Client: One asparagine on my target, a bacterial DUF3052 domain-containing protein, is where all the CDR loops of my nanobody meet.

The target is: MTPLFKKLNYKGQEQILVVNAPESFKKELDALAQSTEVIIYSDSAKPEAVTFALCFVMTQAEIDRFISTVERKLPGDVVIWICYPKASSKRYKCDFNRDTGFGILGDYGLEAVRQVAIDEDWSALRFRKVEYIKNITRRESFALTKEAKRRTNRRGE

The starting nanobody is: QVQLQESGGGLVQAGGSLRLSCAASGSISSIQAMGWYRQAPGKEREQVAGITVFGGTDYADSVKGRFTISRDNDTVYLQMNSLKPEDTAVYYCAAGPRMFSSDSSGAAYWGQGTQVTVSS

A model of the two together, with the target as the first chain:
């Protein structure tokens, strides 16, 4: 397990789903593939048993597509990382930022719980199903789901 | 292996339009990105446009608003409108197992190229 995958909350999952990784991430995937099955997304893929997913996106439309075609099939307390270009990246452009791109995930019961730098070009934001989150603190400005917003408002009292 | 077959190049007047096509065949389930690069005489090859497996698109600044990339199954298209003499180049279709960057990293498969010539 590389230091990066330790930061990404990899816990020895048997299968990892990867969508649209950049070439700069190939070495990380090759290293992980020595101990874990790395499944590259395709329209014929059936990711029903996967509990760890990485999705690289540059546009809002790709986030929406990931949710509608992949996330809805992921079981349980899955580790979900949505990876997107940093504003400072010279190689990749992003049509959203952390504040504008992830609102739709609230409609699907997902909250952002952690951010990690992947490299000079990419940030990763971890999402978790709100039902698995025990303590939601005072982050109402970042809360996405109705449930998280209710919890933060009660605590603020 | 993946084979890429380009079509649609030619000679056009400035202000005109062309549509390039690129059909992929072979082991196409491994493709996560497709797109177009171009190389003018005496210049470095540059990315024109790319499209990902989820339909995310990216464009060079020089073509934004004029060119549109799209994908229908295993075929990618480049609609080129409002063509300028500086768009004259050999256009290459590219495909790869990972997302493209501006320096063509991630492109594992290349077409043979199709000439686009824009006359003034």
């Amino acid at each position: 397990m590389t230091p990066l995958f330790k930061k990404l909350n990899y816990k020895g999952q048997e299968q990892i789903l990867v969508v649209n990784a950049p070439e700069s991430f190939k070495k990380e995937l090759d290293a992980l593939a020595q101990s874990t099955e790395v499944i590259i997304y395709s329209d014929s893929a059936k990711p029903e048993a996967v509990t760890f997913a990485l999705c690289f996106v540059m546009t809002q439309a790709e986030i929406d597509r990931f949710i509608s075609t992949v996330e809805r099939k992921l079981p349980g307390d899955v580790v979900i990382w949505i990876c997107y270009p940093k504003a400072s990246s010279k190689r990749y452009k992003c049509d959203f930022n952390r504040d504008t791109g992830f609102g739709i995930l609230g409609d699907y019961g997902l909250e952002a719980v952690r951010q990690v730098a992947i490299d000079e070009d990419w940030s990763a934001l971890r999402f978790r199903k709100v039902e698995y989150i025990k303590n939601i603190t005072r982050r109402e400005s970042f809360a996405l789901t109705k449930e998280a917003k209710r919890r933060t408002n009660r605590r603020g009292e | 292996q993946v084979q890429l077959q380009e079509s649609g190049g030619g000679l056009v007047q400035a202000g005109g339009s062309l549509r390039l096509s690129c059909a992929a065949s072979g082991s196409i389930s491994s493709i996560q990105a497709m797109g177009w690069y171009r190389q003018a005489p005496g210049k470095e090859r540059e990315q024109v446009a790319g499209i990902t497996v989820f339909g995310g698109t990216d464009y060079a600044d020089s073509v934004k608003g004029r060119f549109t990339i799209s994908r229908d199954n295993d075929t990618v298209y480049l609609q080129m409108n409002s063509l300028k003499p500086e768009d004259t180049a050999v256009y290459y279709c590219a495909a790869g197992p990972r997302m493209f960057s501006s320096d063509s990293s991630g492109a594992a498969y290349w077409g043979q190229g199709t000439q686009v010539t824009v006359s003034s």

Consultant: That is target N20, with each chain numbered sequentially rather than by an antibody scheme. Every structure and outcome here is computed, and none is confirmed by experiment. Each step alters the running best, initially your starting nanobody.

Client: Binder R98, in CDR3, lies against target A21, P22, E23 and K26, forming a salt bridge with E23. Is the R98N variant predicted to bind worse than the running best?

Consultant: Yes, worse. It has no reliable pose, but asparagine is probably too short to cover that patch.

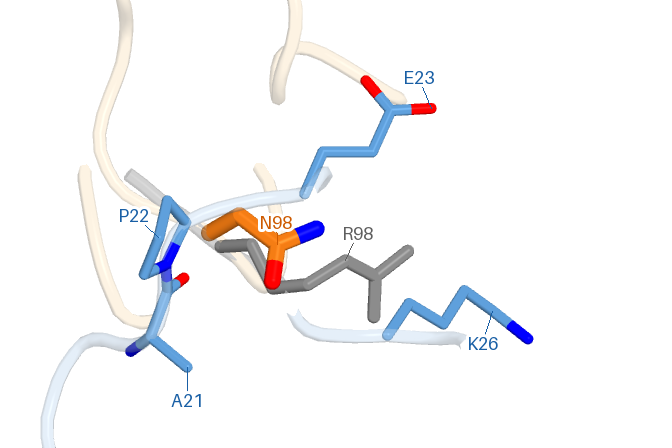
R98N beside target A21, P22, E23 and K26, with the old side chain gray, the new one orange and the target's residues blue. Here and below, any dashes link polar atoms that lie close in one sampled model; the text goes by what most predictions agree on, which may be fewer bonds.

Client: In CDR2, T52 rests on target N20 and hydrogen-bonds to E62, while CDR3's G106 grazes target E23. I'm curious whether T52I with G106N is expected to hold the target more firmly.

Consultant: No, less firmly, and the pose is uncertain. Isoleucine lacks the hydroxyl for that hydrogen bond, though either mutation could be responsible.

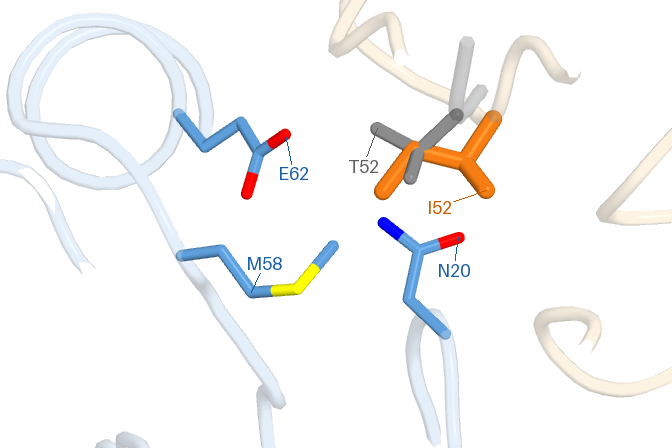
T52I with target N20, M58 and E62.

Client: Where does R98V with G106S land in the predictions, changing both the salt-bridging arginine and the glycine near target E23?

Consultant: Far below the running best. No dependable pose emerges. Valine may lack the reach to span target A21 to K26, but I can't separate its effect from the serine's.

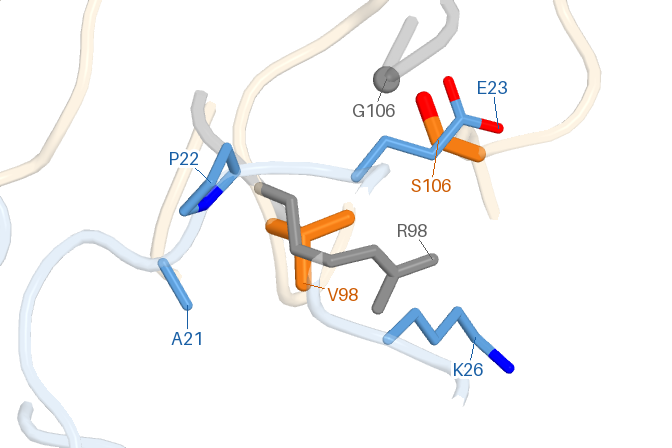
R98V and G106S near target A21, P22, E23 and K26.

Client: CDR1's Q32 hydrogen-bonds to the backbone of target N20 and Y41 and touches N20 and I40. Is predicted binding worse with Q32L plus R98I, which again replaces E23's partner?

Consultant: Yes, far worse, with no trustworthy pose. Leucine cannot make glutamine's side-chain hydrogen bonds, and isoleucine is shorter than arginine, so both may contribute.

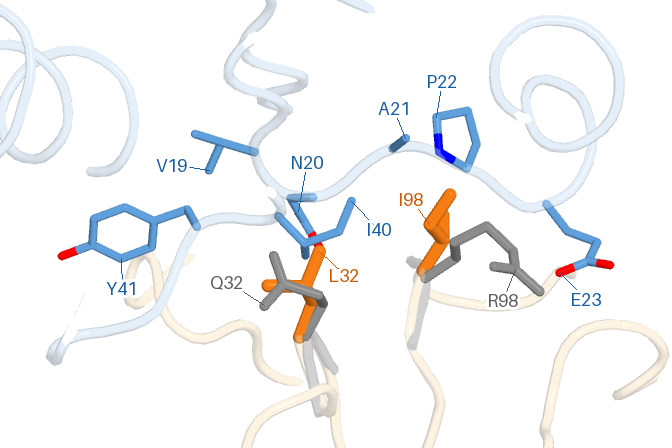
Q32L and R98I laid onto the earlier pose, with target N20, P22, E23, I40 and Y41.

Client: M99 in CDR3 sits in a pocket of target N20, F56, M58, Y92 and W122, its backbone bonded to that of A21. Does M99Y tighten the modelled grip?

Consultant: No, it loosens it. Tyrosine keeps the backbone bond and M58 but loses the other packing, suggesting that its rigid ring fits the pocket poorly.

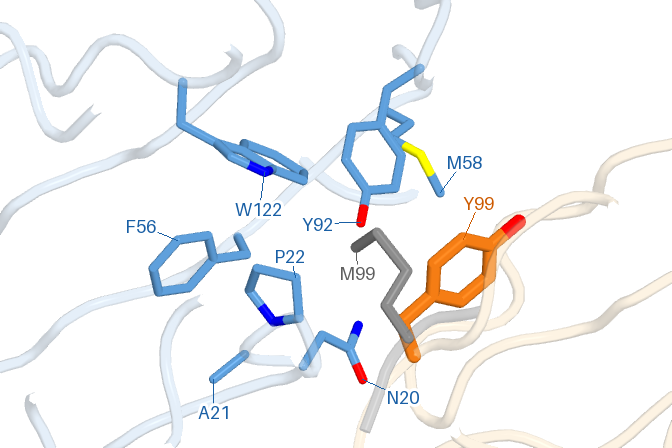
M99Y among target N20, A21, F56, M58, Y92 and W122.

Client: T52H with M99E changes target E62's hydrogen-bond partner and that pocket residue together. Where is it predicted to land?

Consultant: Far below the running best, still the starting design. Its placement is unresolved. Burying glutamate's charge could be costly, and histidine may crowd target N20, but neither is tested alone.

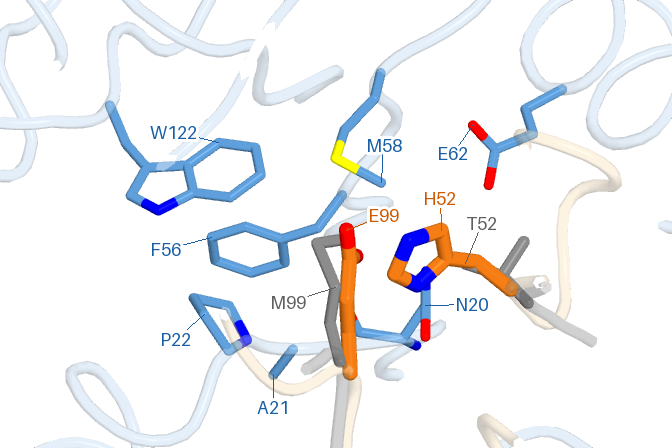
T52H and M99E laid onto the earlier pose, with target N20, F56, M58, E62 and W122.

Client: R98Y puts tyrosine where arginine covers target A21, P22, E23 and K26. Is it computed to bind worse?

Consultant: No, better, and R98Y is carried forward. Tyrosine covers the same residues without the salt bridge. I infer that this patch rewards broad coverage more than charge, which fits the poor showing of the smaller replacements.

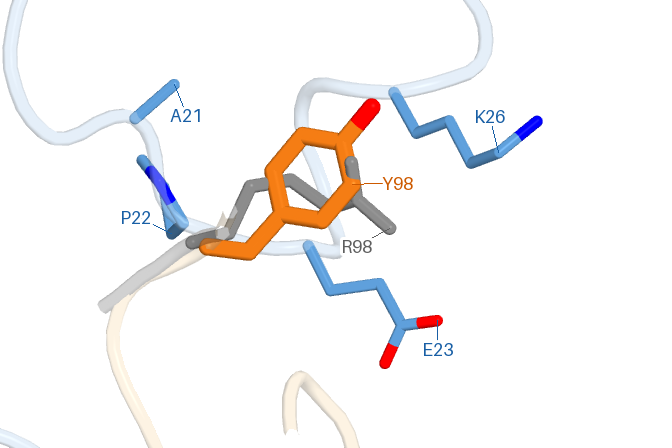
R98Y against target A21, P22, E23 and K26.

Client: I'd like to know whether M99Q, replacing the methionine beside target M58, Y92 and W122, gives firmer predicted binding.

Consultant: No, about as firm, so methionine stays. Glutamine keeps the A21 bond and N20 contact and hydrogen-bonds to the backbone of target N20 and F56, perhaps offsetting the lost packing. Elsewhere, binder F54 picks up target V70.

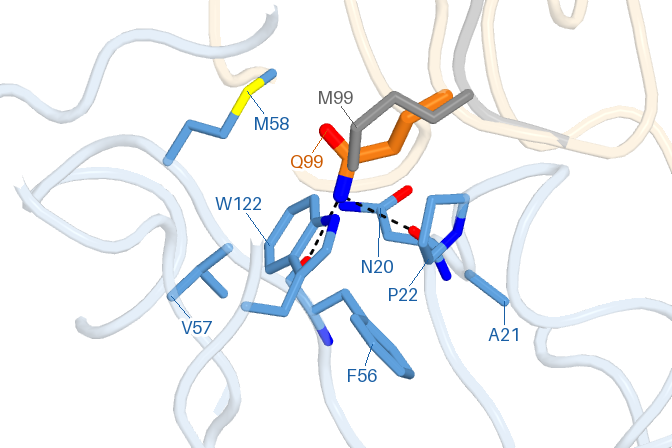
M99Q with target N20, A21, F56, M58 and W122.

Client: G56 in CDR2 just brushes target T59 and E62. Where do the predictions put G56K relative to the running best?

Consultant: Far below it, without a credible pose. Lysine might seem a natural partner for E62, but there may be no room for it, or the loop may need glycine's flexibility.

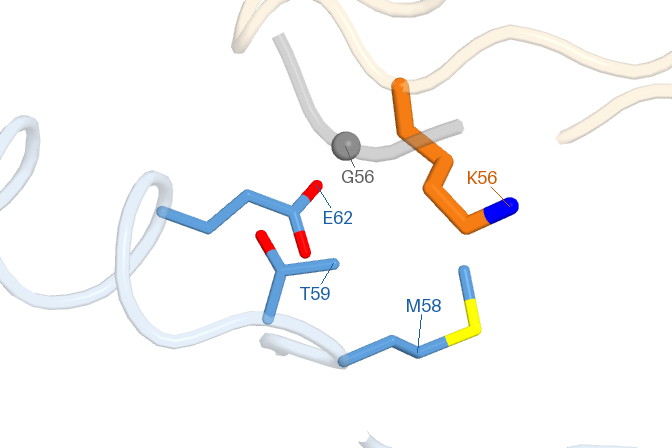
G56K near target M58, T59 and E62.

Client: CDR3's S105 now has only a glancing contact with target E23. Is S105K expected to bind worse?

Consultant: No, they're comparable, and serine stays. Lysine merely skims target E23 and R91, while binder F54 again reaches target V70. Position 105 is probably too peripheral for the charge to matter much.

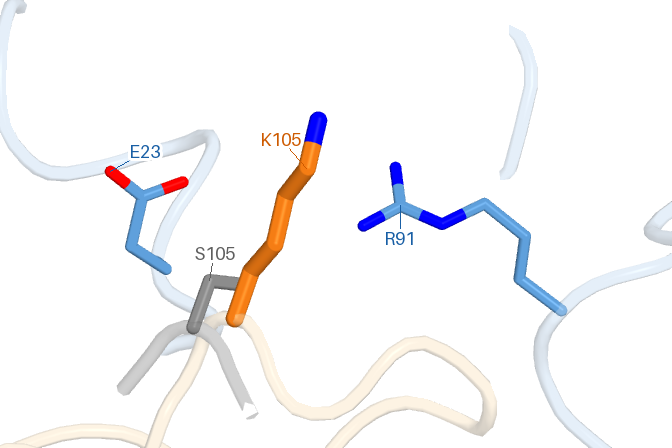
S105K with target E23 and R91.

Client: S102, also in CDR3, has no lasting contact with the target. Does S102R leave it bound more firmly in the predictions?

Consultant: Yes, more firmly, so S102R joins R98Y. Arginine lies against target R91 and K93, and its backbone hydrogen-bonds to that of R91. Extending the interface onto this loop apparently outweighs having a positive charge close to K93.

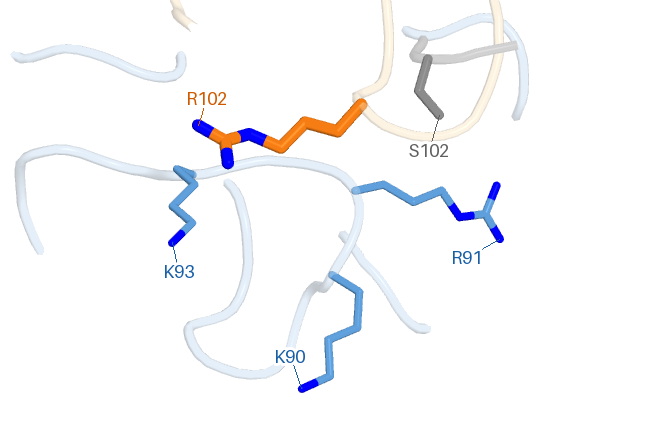
S102R beside target K90, R91 and K93.

Client: F54 in CDR2 nestles among target V19, Y41, C55, E62, R65 and F66. Where does F54L land in computed binding?

Consultant: Above the running best, and it is kept. Leucine retains V19, E62, R65 and F66 but gives up Y41 and C55. Binder V53 gains target N20, and binder M99 gains target P22, so a smaller hydrophobic group may let the loops settle better.

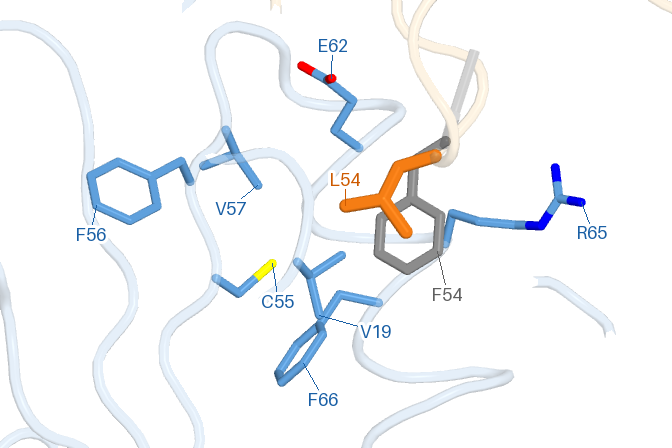
F54L among target V19, C55, E62, R65 and F66.

Client: This step pairs G96S, at a CDR3 position without steady target contact, with M99I, in the pocket that now includes target P22. Is predicted binding worse?

Consultant: No, it's better, and both are carried forward. S96 makes no steady contact either. I99 keeps the A21 backbone bond and the pocket contacts except F56. Binder T52 adds a hydrogen bond to target N20 and packing against E62, while binder V53 loses N20. Either mutation might steady CDR3, but the credit can't be assigned.

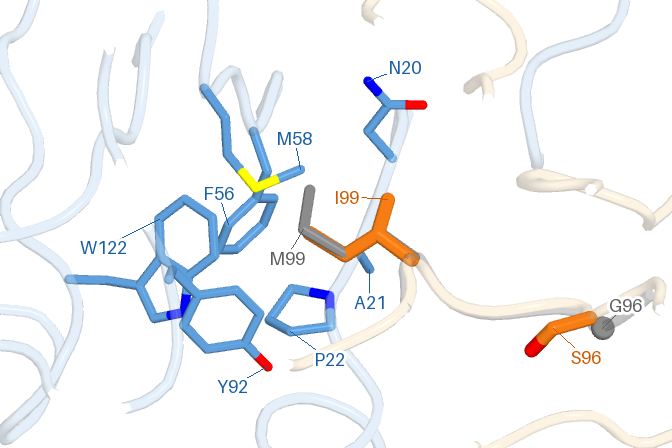
G96S and M99I with target N20, P22, F56, M58, Y92 and W122.

Client: Binder Q32 still bonds to the backbone of target N20 and Y41 and leans on I40. Is Q32F predicted to hold on more firmly?

Consultant: No, less firmly. Phenylalanine spreads over target V18, V19, N20, A21 and I40, but the hydrogen bonds are gone. The extra packing seemingly doesn't make up for depriving those backbone groups of a partner.

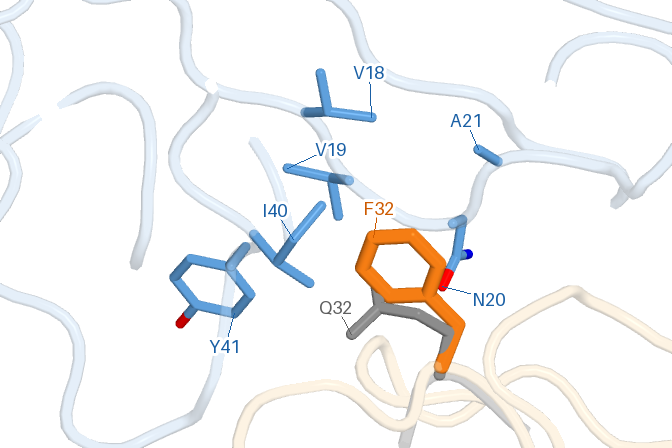
Q32F with target V18, V19, N20, A21, I40 and Y41.

Client: CDR2's G55 scarcely reaches target E62. Where is G55A expected to land?

Consultant: On par, so glycine stays. Alanine only grazes target E62 and R65, and binder T52 loses its hydrogen bond to target N20. A methyl group seems tolerated here without adding anything useful.

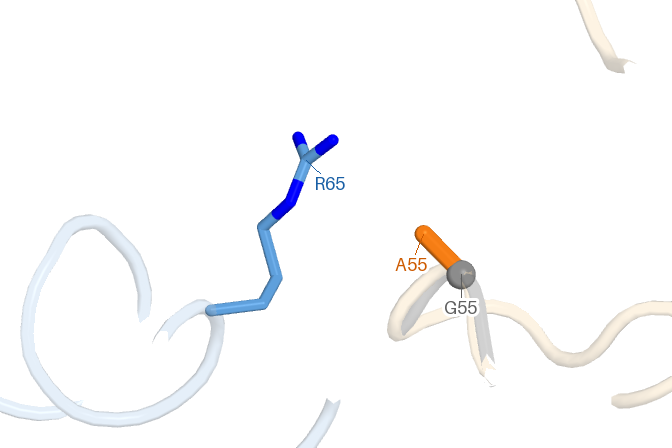
G55A next to target R65.

Client: Binder Y98 covers target A21, P22, E23 and K26, and I99 fills the pocket by target W122. Is Y98T with I99M worse in modelled binding?

Consultant: Yes, worse. Threonine keeps only P22 and E23, while methionine regains target F56. Binder Q32 gains packing on target N20, and binder T52 loses its hydrogen bond there. Reduced coverage at 98 would fit the earlier steps, though the return to methionine may also count.

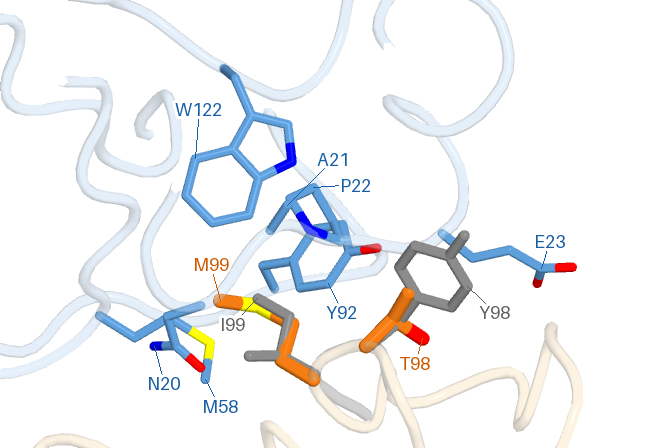
Y98T and I99M with target N20, A21, P22, E23, M58 and W122.

Client: Binder L54 currently touches target V19, N20, E62, R65 and F66. I'm curious whether L54D gives a firmer predicted hold.

Consultant: No, a far weaker one, with no convincing pose. Aspartate would probably bury a charge against V19 and F66 and repel E62, despite having R65 nearby.

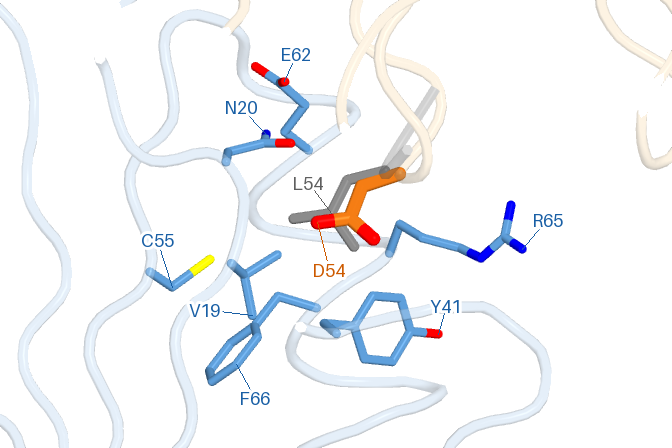
L54D laid onto the earlier pose, with target V19, N20, E62, R65 and F66.

Client: Which design is best overall?

Consultant: The one carrying F54L, G96S, R98Y, M99I and S102R. It is predicted to bind far better than the start, with a confidently modelled interface.

Its sequence is: QVQLQESGGGLVQAGGSLRLSCAASGSISSIQAMGWYRQAPGKEREQVAGITVLGGTDYADSVKGRFTISRDNDTVYLQMNSLKPEDTAVYYCAASPYIFSRDSSGAAYWGQGTQVTVSS

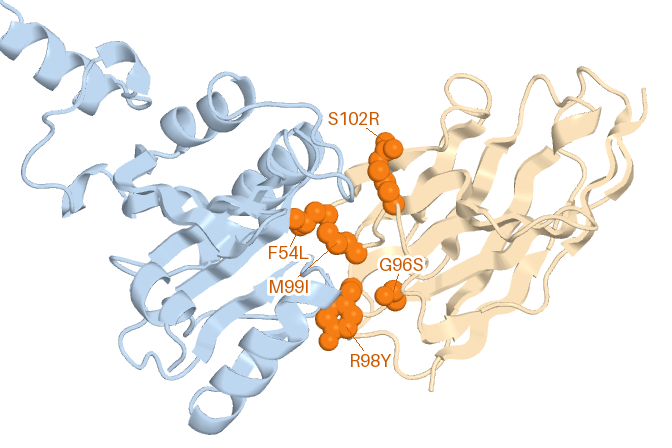
The whole final complex, with the target pale blue, the binder pale orange and the side chains that differ from the start as orange spheres.

Client: So what does this target want from a binder?

Consultant: The predictions favor hydrogen bonds around target N20, flanked by well-fitted packing. Binder Q32 bonds to the backbone of target N20 and Y41, and binder T52 to target N20 and E62, although 52 is only ever changed alongside another position.

For packing, they favor a medium-sized hydrophobic residue at binder 54, such as leucine, against target V19 and F66. Position 98 suits a broad side chain, tyrosine best among those tried, across target A21, P22, E23 and K26. Position 99 suits an uncharged, nonaromatic side chain in the pocket by target W122, with its backbone bonded to A21. Isoleucine sits there in the best design, together with S96, while methionine and glutamine fare about equally. Arginine at 102 extends the interface to target R91 and K93.

The predictions argue against aspartate at 54, lysine at 56, aromatic rings at 32 or 99, and short side chains at 98. Glutamate at 99 is suspect too, though the evidence comes from paired mutations. At the rim, alanine at 55 and lysine at 105 make little predicted difference.